Designing a nanobody against the toxin RelE

The nanobody covers a mostly helical surface of the addiction module toxin RelE from Pseudomonadota. One helix presents an aspartate, exposed leucines and a glycine that leaves room for a binder side chain, with a strand and other helices alongside. The structures here are computed, and every effect on binding comes from how a structure prediction model rates the interface, not from measurement.

Target sequence: MADDRLNADADENVSRAFKTAVFARSARKARIRDSELCEALREVMAGQADDLGGGVFKKRLNKNMHRSMILAKGGRYWIYEYLFAKKDRDNIDDDELRDFKLLAKGYASLAKEQIDKLVSDKDLLEICDGDKA

Starting nanobody: QVQLQESGGGLVQPGGSLRLSCAASGSISSIKFVGWYRQTPGNQRELVATILFFDNIDYADSLKGRFTISRENAENTVYLQMNSLKPEDTAIYYCKYFLQDTGPRPKKYWGQGTQVTVSS

A model of the two together, with the target as the first chain:
């Protein structure tokens, strides 16, 4: 059984990972499972991604190079925001990048109770937290 | 299905004040952020102020203290109070709503823009 936990260490500043409801629907259509997202995120955290600044990252899937994913990092929170296929576009535009940077800044300001409310409201789905399902 | 109607722009002397309004109508459910942007000819739109998750407010650094964003939930209206206006504040001002909707994509809505002109 693969371990898809994001962090090995017990620490009060442990990183948490999420996908937006929009991303989740896109990933399901593309048949990208959470285990793949967790592996990709570990690679992003190790520097294997395009750093677009302001907490925004672009990651290509190793086994699916026709797709790219946009992540927003706000503090210890990592959010998969957007999935696109290379056949549809090569990259996001500057306006979209500014939107994602703003979201990253917004996420960085959230207390635990606030991000937990986004999960409770189904605006975010938490992933990579072990086998809590 | 969200319509944004901006108002409050115009001509003002340096040092003056204006209050912009952005009234939103339609199906407004979950807001990721709402904000004001401005654009001068030949340049990209730049962020002026935004209200983020849980009413966290972010301002462009150079405008902090002179401009104030606020909102009136009962009327779905966002305001930008602009004080101590300078000629460099001359621009088209746009409001933007970024919503989480029930479809597969988040929806972004822009107003049509309102001109602010600050001249001596």
């Amino acid at each position: 059984m693969a371990d898809d936990r994001l962090n090995a260490d017990a620490d009060e500043n442990v990183s948490r990972a999420f996908k937006t409801a929009v991303f989740a629907r896109s990933a399901r259509k593309a048949r990208i499972r959470d285990s793949e997202l967790c592996e990709a995120l570990r690679e992003v955290m190790a520097g294997q991604a395009d750093d677009l600044g302001g907490g925004v990252f672009k990651k290509r899937l190793n086994k699916n190079m026709h797709r790219s994913m946009i992540l927003a990092k706000g503090g210890r929170y990592w959010i998969y925001e957007y999935l696109f296929a290379k056949k549809d576009r090569d990259n996001i535009d500057d306006d979209e990048l500014r939107d994602f940077k703003l979201l990253a800044k917004g996420y960085a300001s959230l207390a635990k109770e606030q991000i937990d409310k986004l999960v409770s409201d189904k605006d975010l789905l938490e992933i990579c937290d072990g086998d809590k399902a | 299905q969200v319509q944004l109607q901006e108002s409050g722009g115009g001509l003002v002397q340096p040092g003056g004040s204006l209050r912009l309004s952005c009234a939103a109508s339609g199906s407004i459910s979950s807001i990721k952020f709402v904000g004001w942007y401005r654009q001068t000819p030949g340049n990209q739109r730049e962020l002026v102020a935004t209200i983020l998750f849980f009413d966290n407010i972010d301002y462009a650094d150079s405008l902090k203290g002179r401009f104030t964003i606020s909102r009136e939930n009962a009327e779905n209206t966002v305001y930008l109070q602009m004080n101590s206006l300078k000629p460099e504040d001359t621009a088209i001002y746009y409001c933007k709503y970024f919503l989480q909707d029930t479809g597969p994509r988040p929806k972004k809505y822009w107003g049509q823009g309102t001109q602010v002109t600050v001249s001596s």

Residues are numbered sequentially along each chain, not by an antibody scheme. Target residues are always marked as such, and all others belong to the binder. Each variant is built on and compared with the incumbent, the best design so far.

What do F53N, N56H and P106A do together? In CDR2, F53 rests against target L103, G106, Y107 and L110, and N56 hydrogen-bonds to target S109. P106 in CDR3 has no steady contact.

Prediction: The variant is less likely to bind, by the model. The pose shifts and N53 loses the ring's contacts, while H56 keeps the hydrogen bond and meets target G106, and the A106 backbone bonds to target Y82. No single substitution can be blamed.

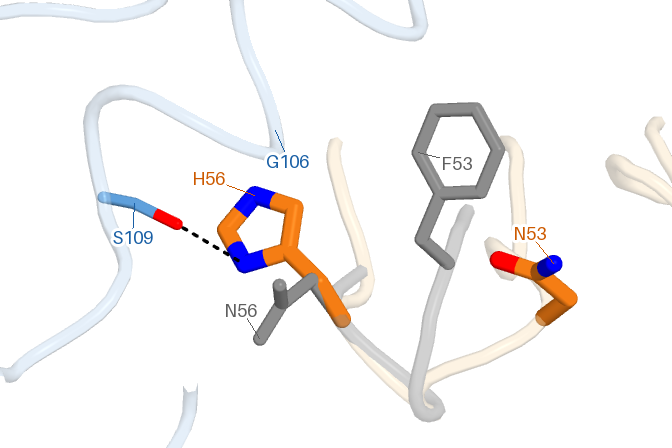
F53N and N56H near target G106 and S109, with old side chains gray, new ones orange and target residues blue. These views use one predicted model apiece and draw its polar contacts as dashes; the text follows the consensus of the predictions, so the two can differ.

How do K96V, G103E and R105S fare in CDR3? K96 forms a salt bridge with target D99, and the G103 backbone bonds to target R25, which R105 grazes.

Prediction: Binding is about as likely as before. V96 loses contact, but E103 pairs with target R25 and S105 meets target Y82, perhaps offsetting the loss.

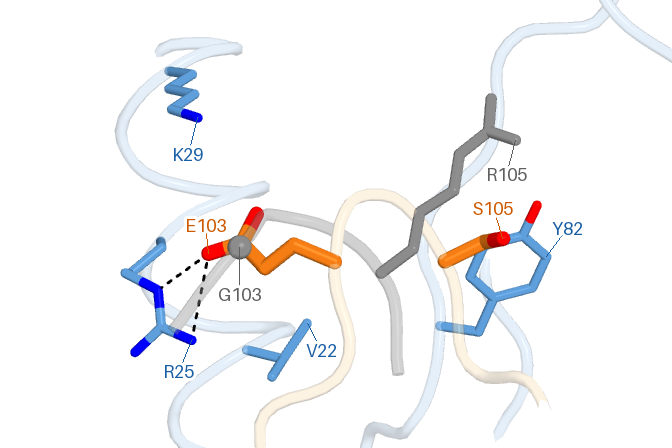
G103E and R105S with target V22, R25, K29 and Y82.

What follows from F33V, T102G and R105Y? F33 in CDR1 covers target D99, L102 and L103, while the other two only brush target R25.

Prediction: The model finds binding less likely. V33 retains only target L103, G102 has no steady partner, and Y105 lies against target Y82. Reduced coverage of the helix may contribute.

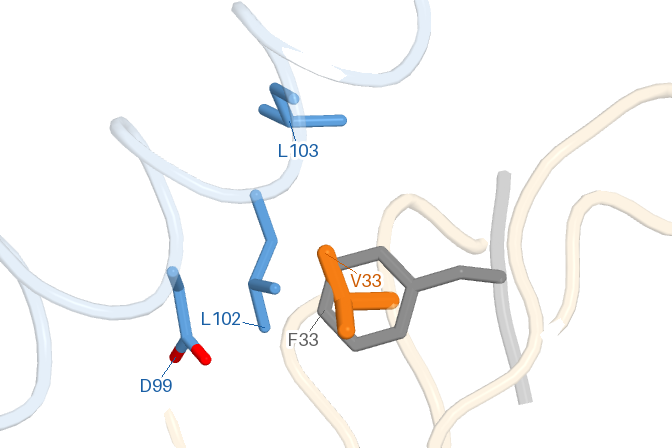
F33V with target D99, L102 and L103.

What about N56E, K96H and F98R? N56 bonds to target S109, while K96 and F98 meet target D99 through charge and packing, respectively.

Prediction: This variant is less likely to bind. E56 keeps its bond, and H96 and R98 both engage target D99, which loses its salt bridge to K108. With so much preserved, the contacts offer no clear explanation.

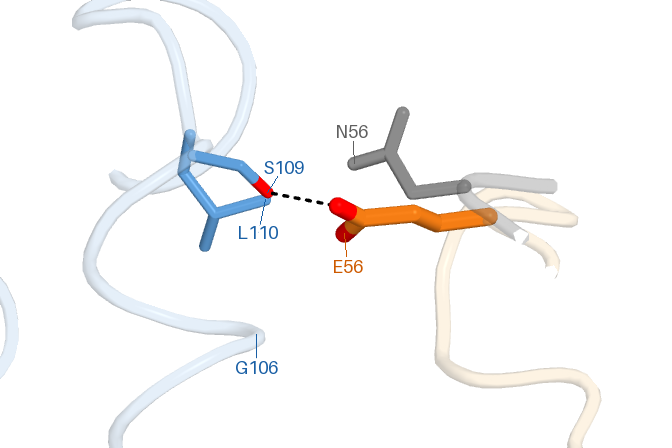
N56E with target G106, S109 and L110.

How does the model judge K32V, P104W and K108Y? K32 pairs with target E81 and touches target L103, P104 skims target R25, and K108 pairs with target D99.

Prediction: It judges binding less likely. W104 settles against target R25, S26 and K29, but V32 and Y108 offer packing without salt bridges. Other variants tolerate losing those bridges, so the cause is uncertain.

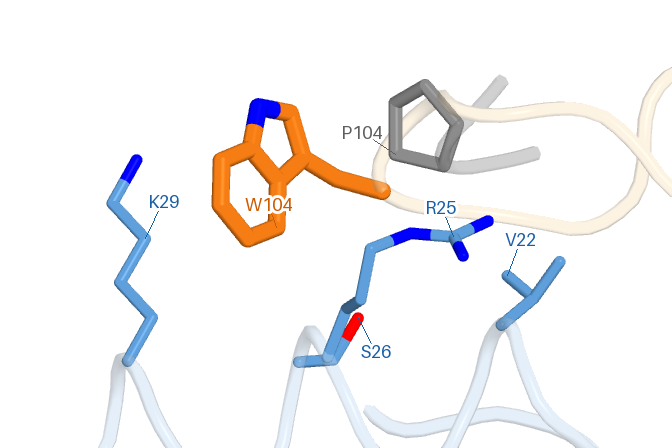
P104W with target V22, R25, S26 and K29.

What does F53A do alone? It removes the ring lying across target L103, G106, Y107 and L110.

Prediction: The variant is about as likely to bind as the incumbent. A53 merely grazes target L110, which suggests that the ring contributes less than its contacts imply.

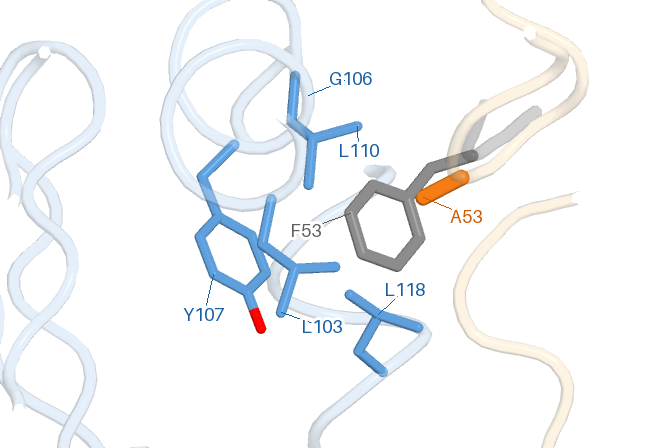
F53A with target L103, G106, Y107, L110 and L118.

What happens when F33V joins G103Q and K108Y? F33 spans target D99, L102 and L103, G103 bonds to target R25, and K108 pairs with target D99.

Prediction: The likelihood of binding hardly moves. In a shifted pose, V33 reaches both leucines, Q103 bonds to the backbone of target L83, and Y108 bonds to target D95, E96 and D99. These contacts may compensate for the smaller side chain at 33.

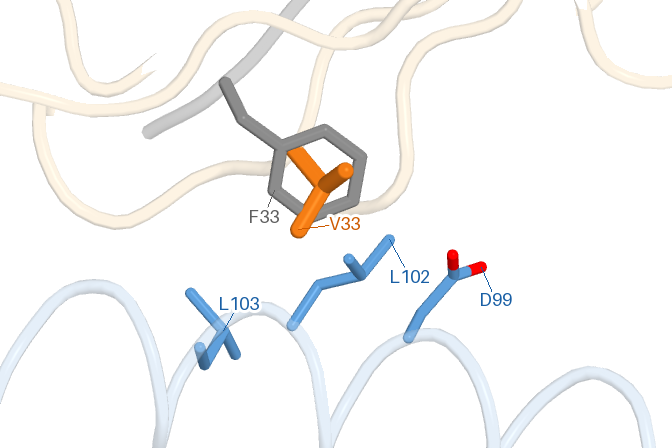
F33V with target D99, L102 and L103.

Where do F53Y, N56K and P104I lead? F53 lies along the helix around target G106, N56 bonds to target S109, and P104 brushes target R25.

Prediction: By the model, binding becomes less likely. Y53 meets target Y107 and L118, and I104 reaches target Y82 and D88, but K56 loses the hydrogen bond. Every variant replacing N56 fares worse, hinting that its short amide suits this spot, though none changes it alone.

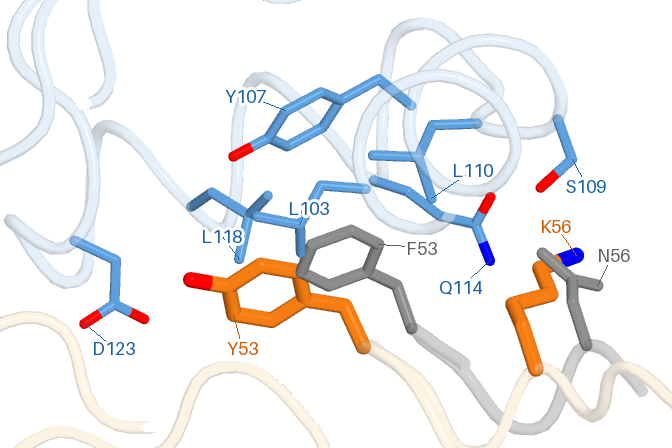
F53Y and N56K with target L103, Y107, S109, L110, Q114, L118 and D123.

What is the effect of Q100T? This CDR3 glutamine makes only glancing contact with target V22 and D123.

Prediction: The variant is less likely to bind. T100 gains contact with target F100, but L52 leaves target L102, and F53 leaves target L103 and G106. The short, branched side chain may alter how CDR2 sits.

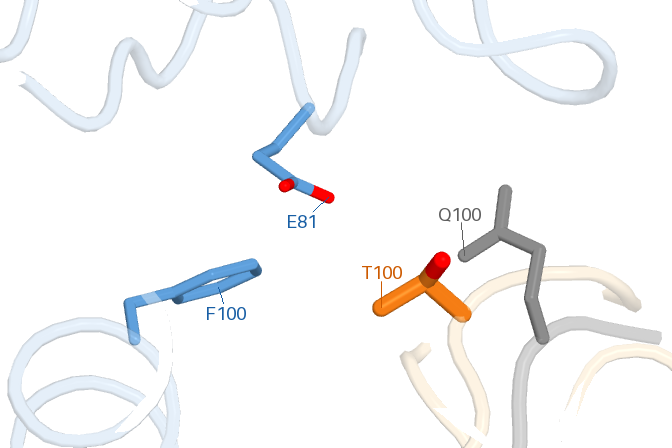
Q100T with target E81 and F100.

How do Q100Y, P104G and K108S compare? Q100 grazes target V22 and D123, P104 grazes target R25, and K108 forms a salt bridge with target D99.

Prediction: This variant is more likely to bind, by the model, and replaces the starting design as incumbent. Y100 packs against target V22 and F100 and hydrogen-bonds to target E81. S108 bonds to target D99, while G104 makes only light contact. Tyrosine plausibly fills space that glutamine leaves open, though the gain belongs to the group.

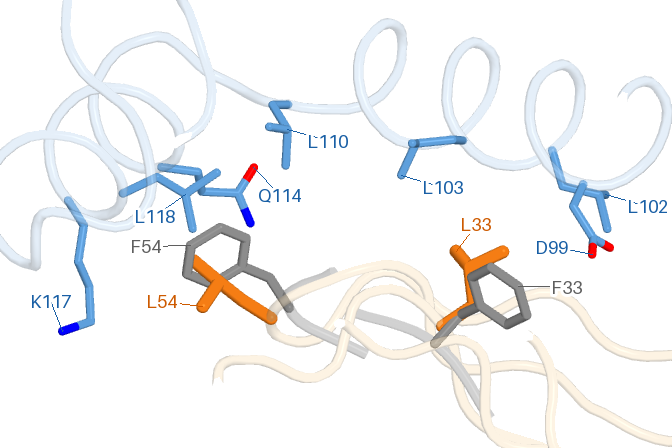
F54L and F33L with target D99, L102, L103, L110, Q114, K117 and L118.

What of the variant tried just before that one, F33L, T50L and F54L, built on and compared with the starting design? F33 covers target D99, L102 and L103, T50 touches target L102, and F54 lies against target L110, Q114, K117 and L118.

Prediction: Binding is about as likely as for the starting design, and these substitutions are not carried forward. L33 keeps target L102, L54 keeps target Q114 and K117, and L50 loses contact. New polar contacts, including R105 with target E96, may balance the lost packing. The work continues from the incumbent carrying Q100Y, P104G and K108S.

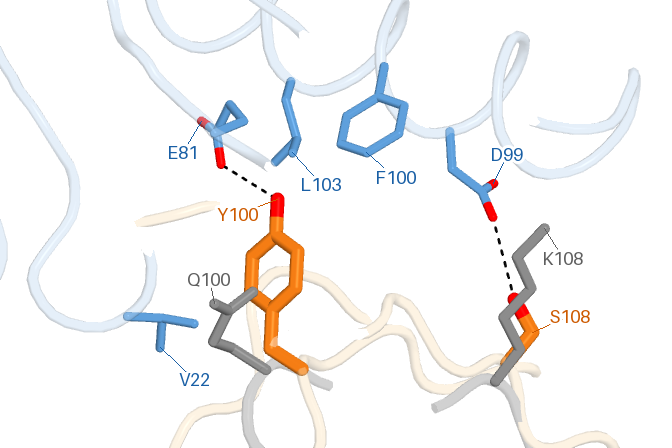
Q100Y and K108S with target V22, E81, D99, F100 and L103.

What do K32L, F33W and K107R do to this incumbent? K32 now touches only target L103, F33 covers target D99, L102 and L103, and K107 has no steady partner.

Prediction: The model rates binding more likely, so this variant becomes the incumbent. W33 keeps the packing and adds a hydrogen bond to the backbone of target D99, L32 stays on target L103, and R107 remains free. The indole NH, a donor that phenylalanine lacks, may help, but it is not tested alone.

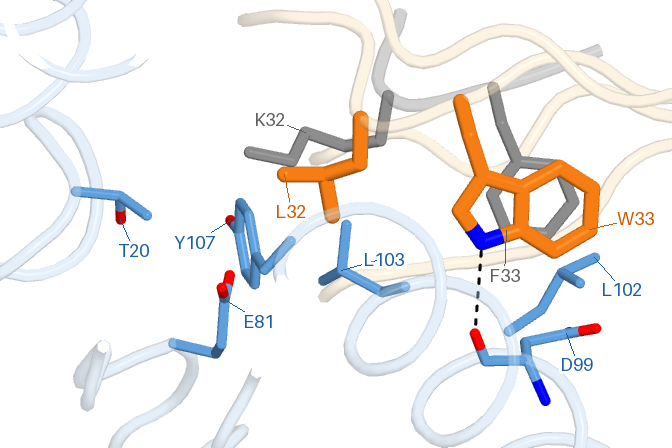
F33W and K32L with target T20, E81, D99, L102, L103 and Y107.

What comes of D58L, F98Y and P106M? D58 has no steady contact here, F98 rests on target D99 and F100, and P106 on target Y82 and F100.

Prediction: The variant is far less likely to bind. The model cannot place it reliably, so there are no contacts to explain the drop.

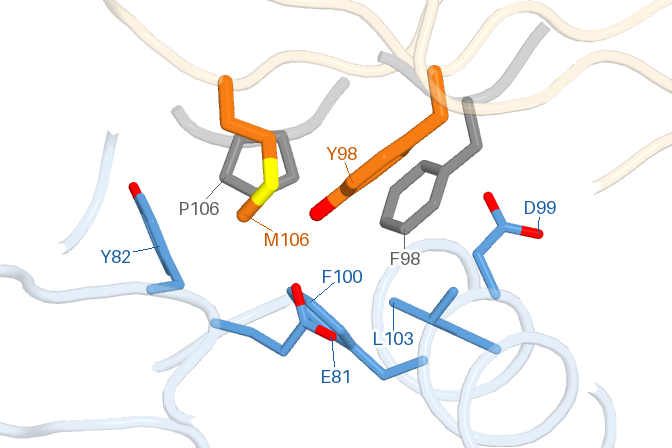
P106M and F98Y with target E81, Y82, D99, F100 and L103.

And F54T, D58V and F98V? F54 meets target Q114, K117 and L118, D58 is unengaged, and F98 touches target D99 and F100.

Prediction: Binding is far less likely, by the model. T54 keeps only target L118, V58 meets target K105, and V98 scarcely reaches target D99. W33 and Y100 also lose hydrogen bonding, so the F98 ring may support the surrounding interface.

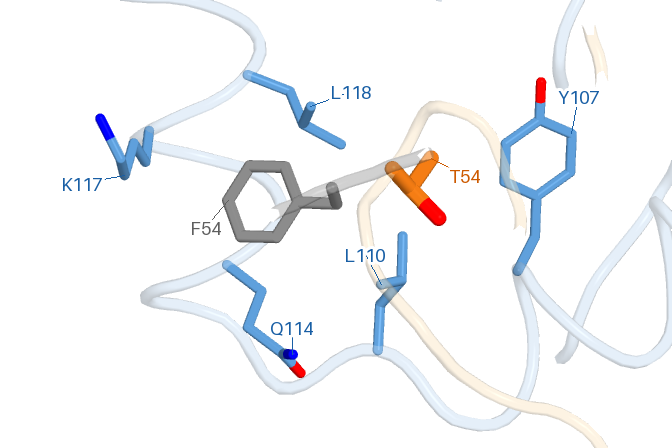
F54T with target Y107, L110, Q114, K117 and L118.

What does L52F change? In the incumbent, this CDR2 leucine contacts target G106, Y107 and L110.

Prediction: The variant is more likely to bind and takes over as incumbent. F52 lies on target L102 and G106, while F53 regains target Y107 and N56 adds bonds to target Q114 and the backbone of target S109. A flat ring probably fits well where glycine leaves the helix bare.

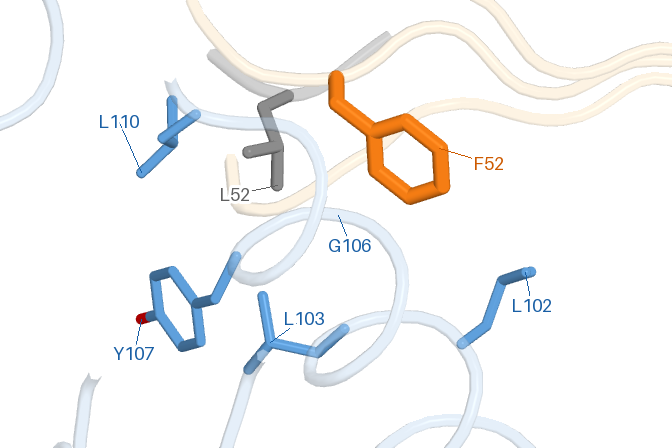
L52F with target L102, L103, G106, Y107 and L110.

How does Y100L fare? Y100 packs against target V22 and E81 and hydrogen-bonds to target T20 and E81.

Prediction: With leucine, the nanobody is less likely to bind. L100 keeps only target V22, suggesting that this site rewards tyrosine's reach and hydroxyl beyond simple hydrophobic contact.

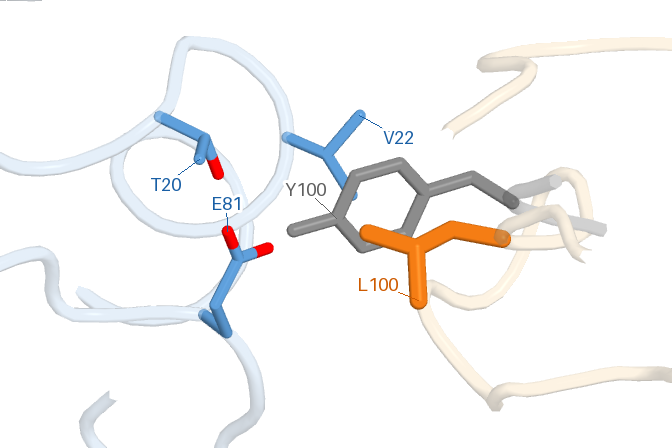
Y100L with target T20, V22 and E81.

What does F54D do? The ring sits against target L110, Q114, K117 and L118.

Prediction: The modelled likelihood of binding is about the same, and the incumbent stays. D54 touches only target L110, so the ring appears dispensable.

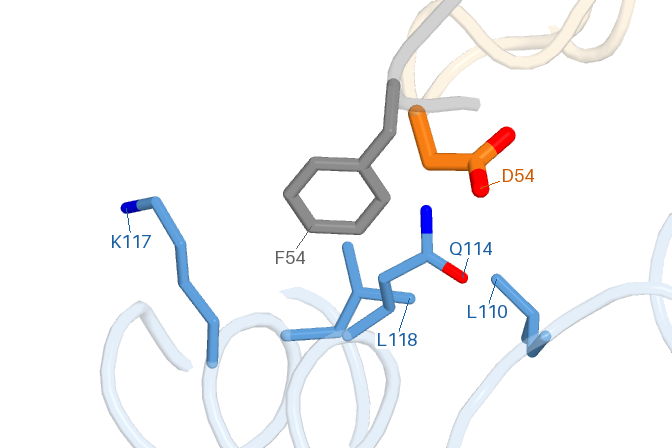
F54D with target L110, Q114, K117 and L118.

The best design carries K32L, F33W, L52F, Q100Y, P104G, K107R and K108S. By the model, it is far more likely to bind than the start, and its interface is predicted with confidence.

Final nanobody: QVQLQESGGGLVQPGGSLRLSCAASGSISSILWVGWYRQTPGNQRELVATIFFFDNIDYADSLKGRFTISRENAENTVYLQMNSLKPEDTAIYYCKYFLYDTGGRPRSYWGQGTQVTVSS

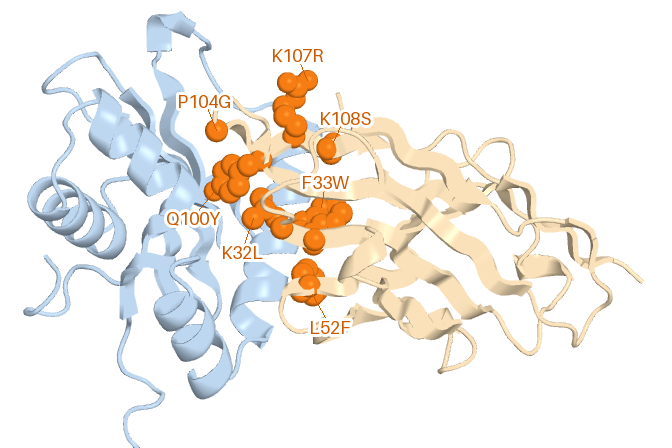
The whole final complex, with the target pale blue, the binder pale orange and side chains that differ from the start as orange spheres.

Against this target, the predictions favor aromatic side chains that both pack and, where a partner exists, hydrogen-bond. Single substitutions support phenylalanine at 52, over target L102 and G106, and tyrosine at 100, reaching target T20 and E81. Grouped substitutions suggest tryptophan at 33 and phenylalanine at 98 around target D99 and L103, leucine at 32, and asparagine at 56 beside target S109. K96 and S108 give target D99 polar partners, while positions 53 and 54 can each lose their ring. The predictions disfavor threonine or leucine at 100 and combinations that replace N56 or F98, especially those changing F98 and D58 together.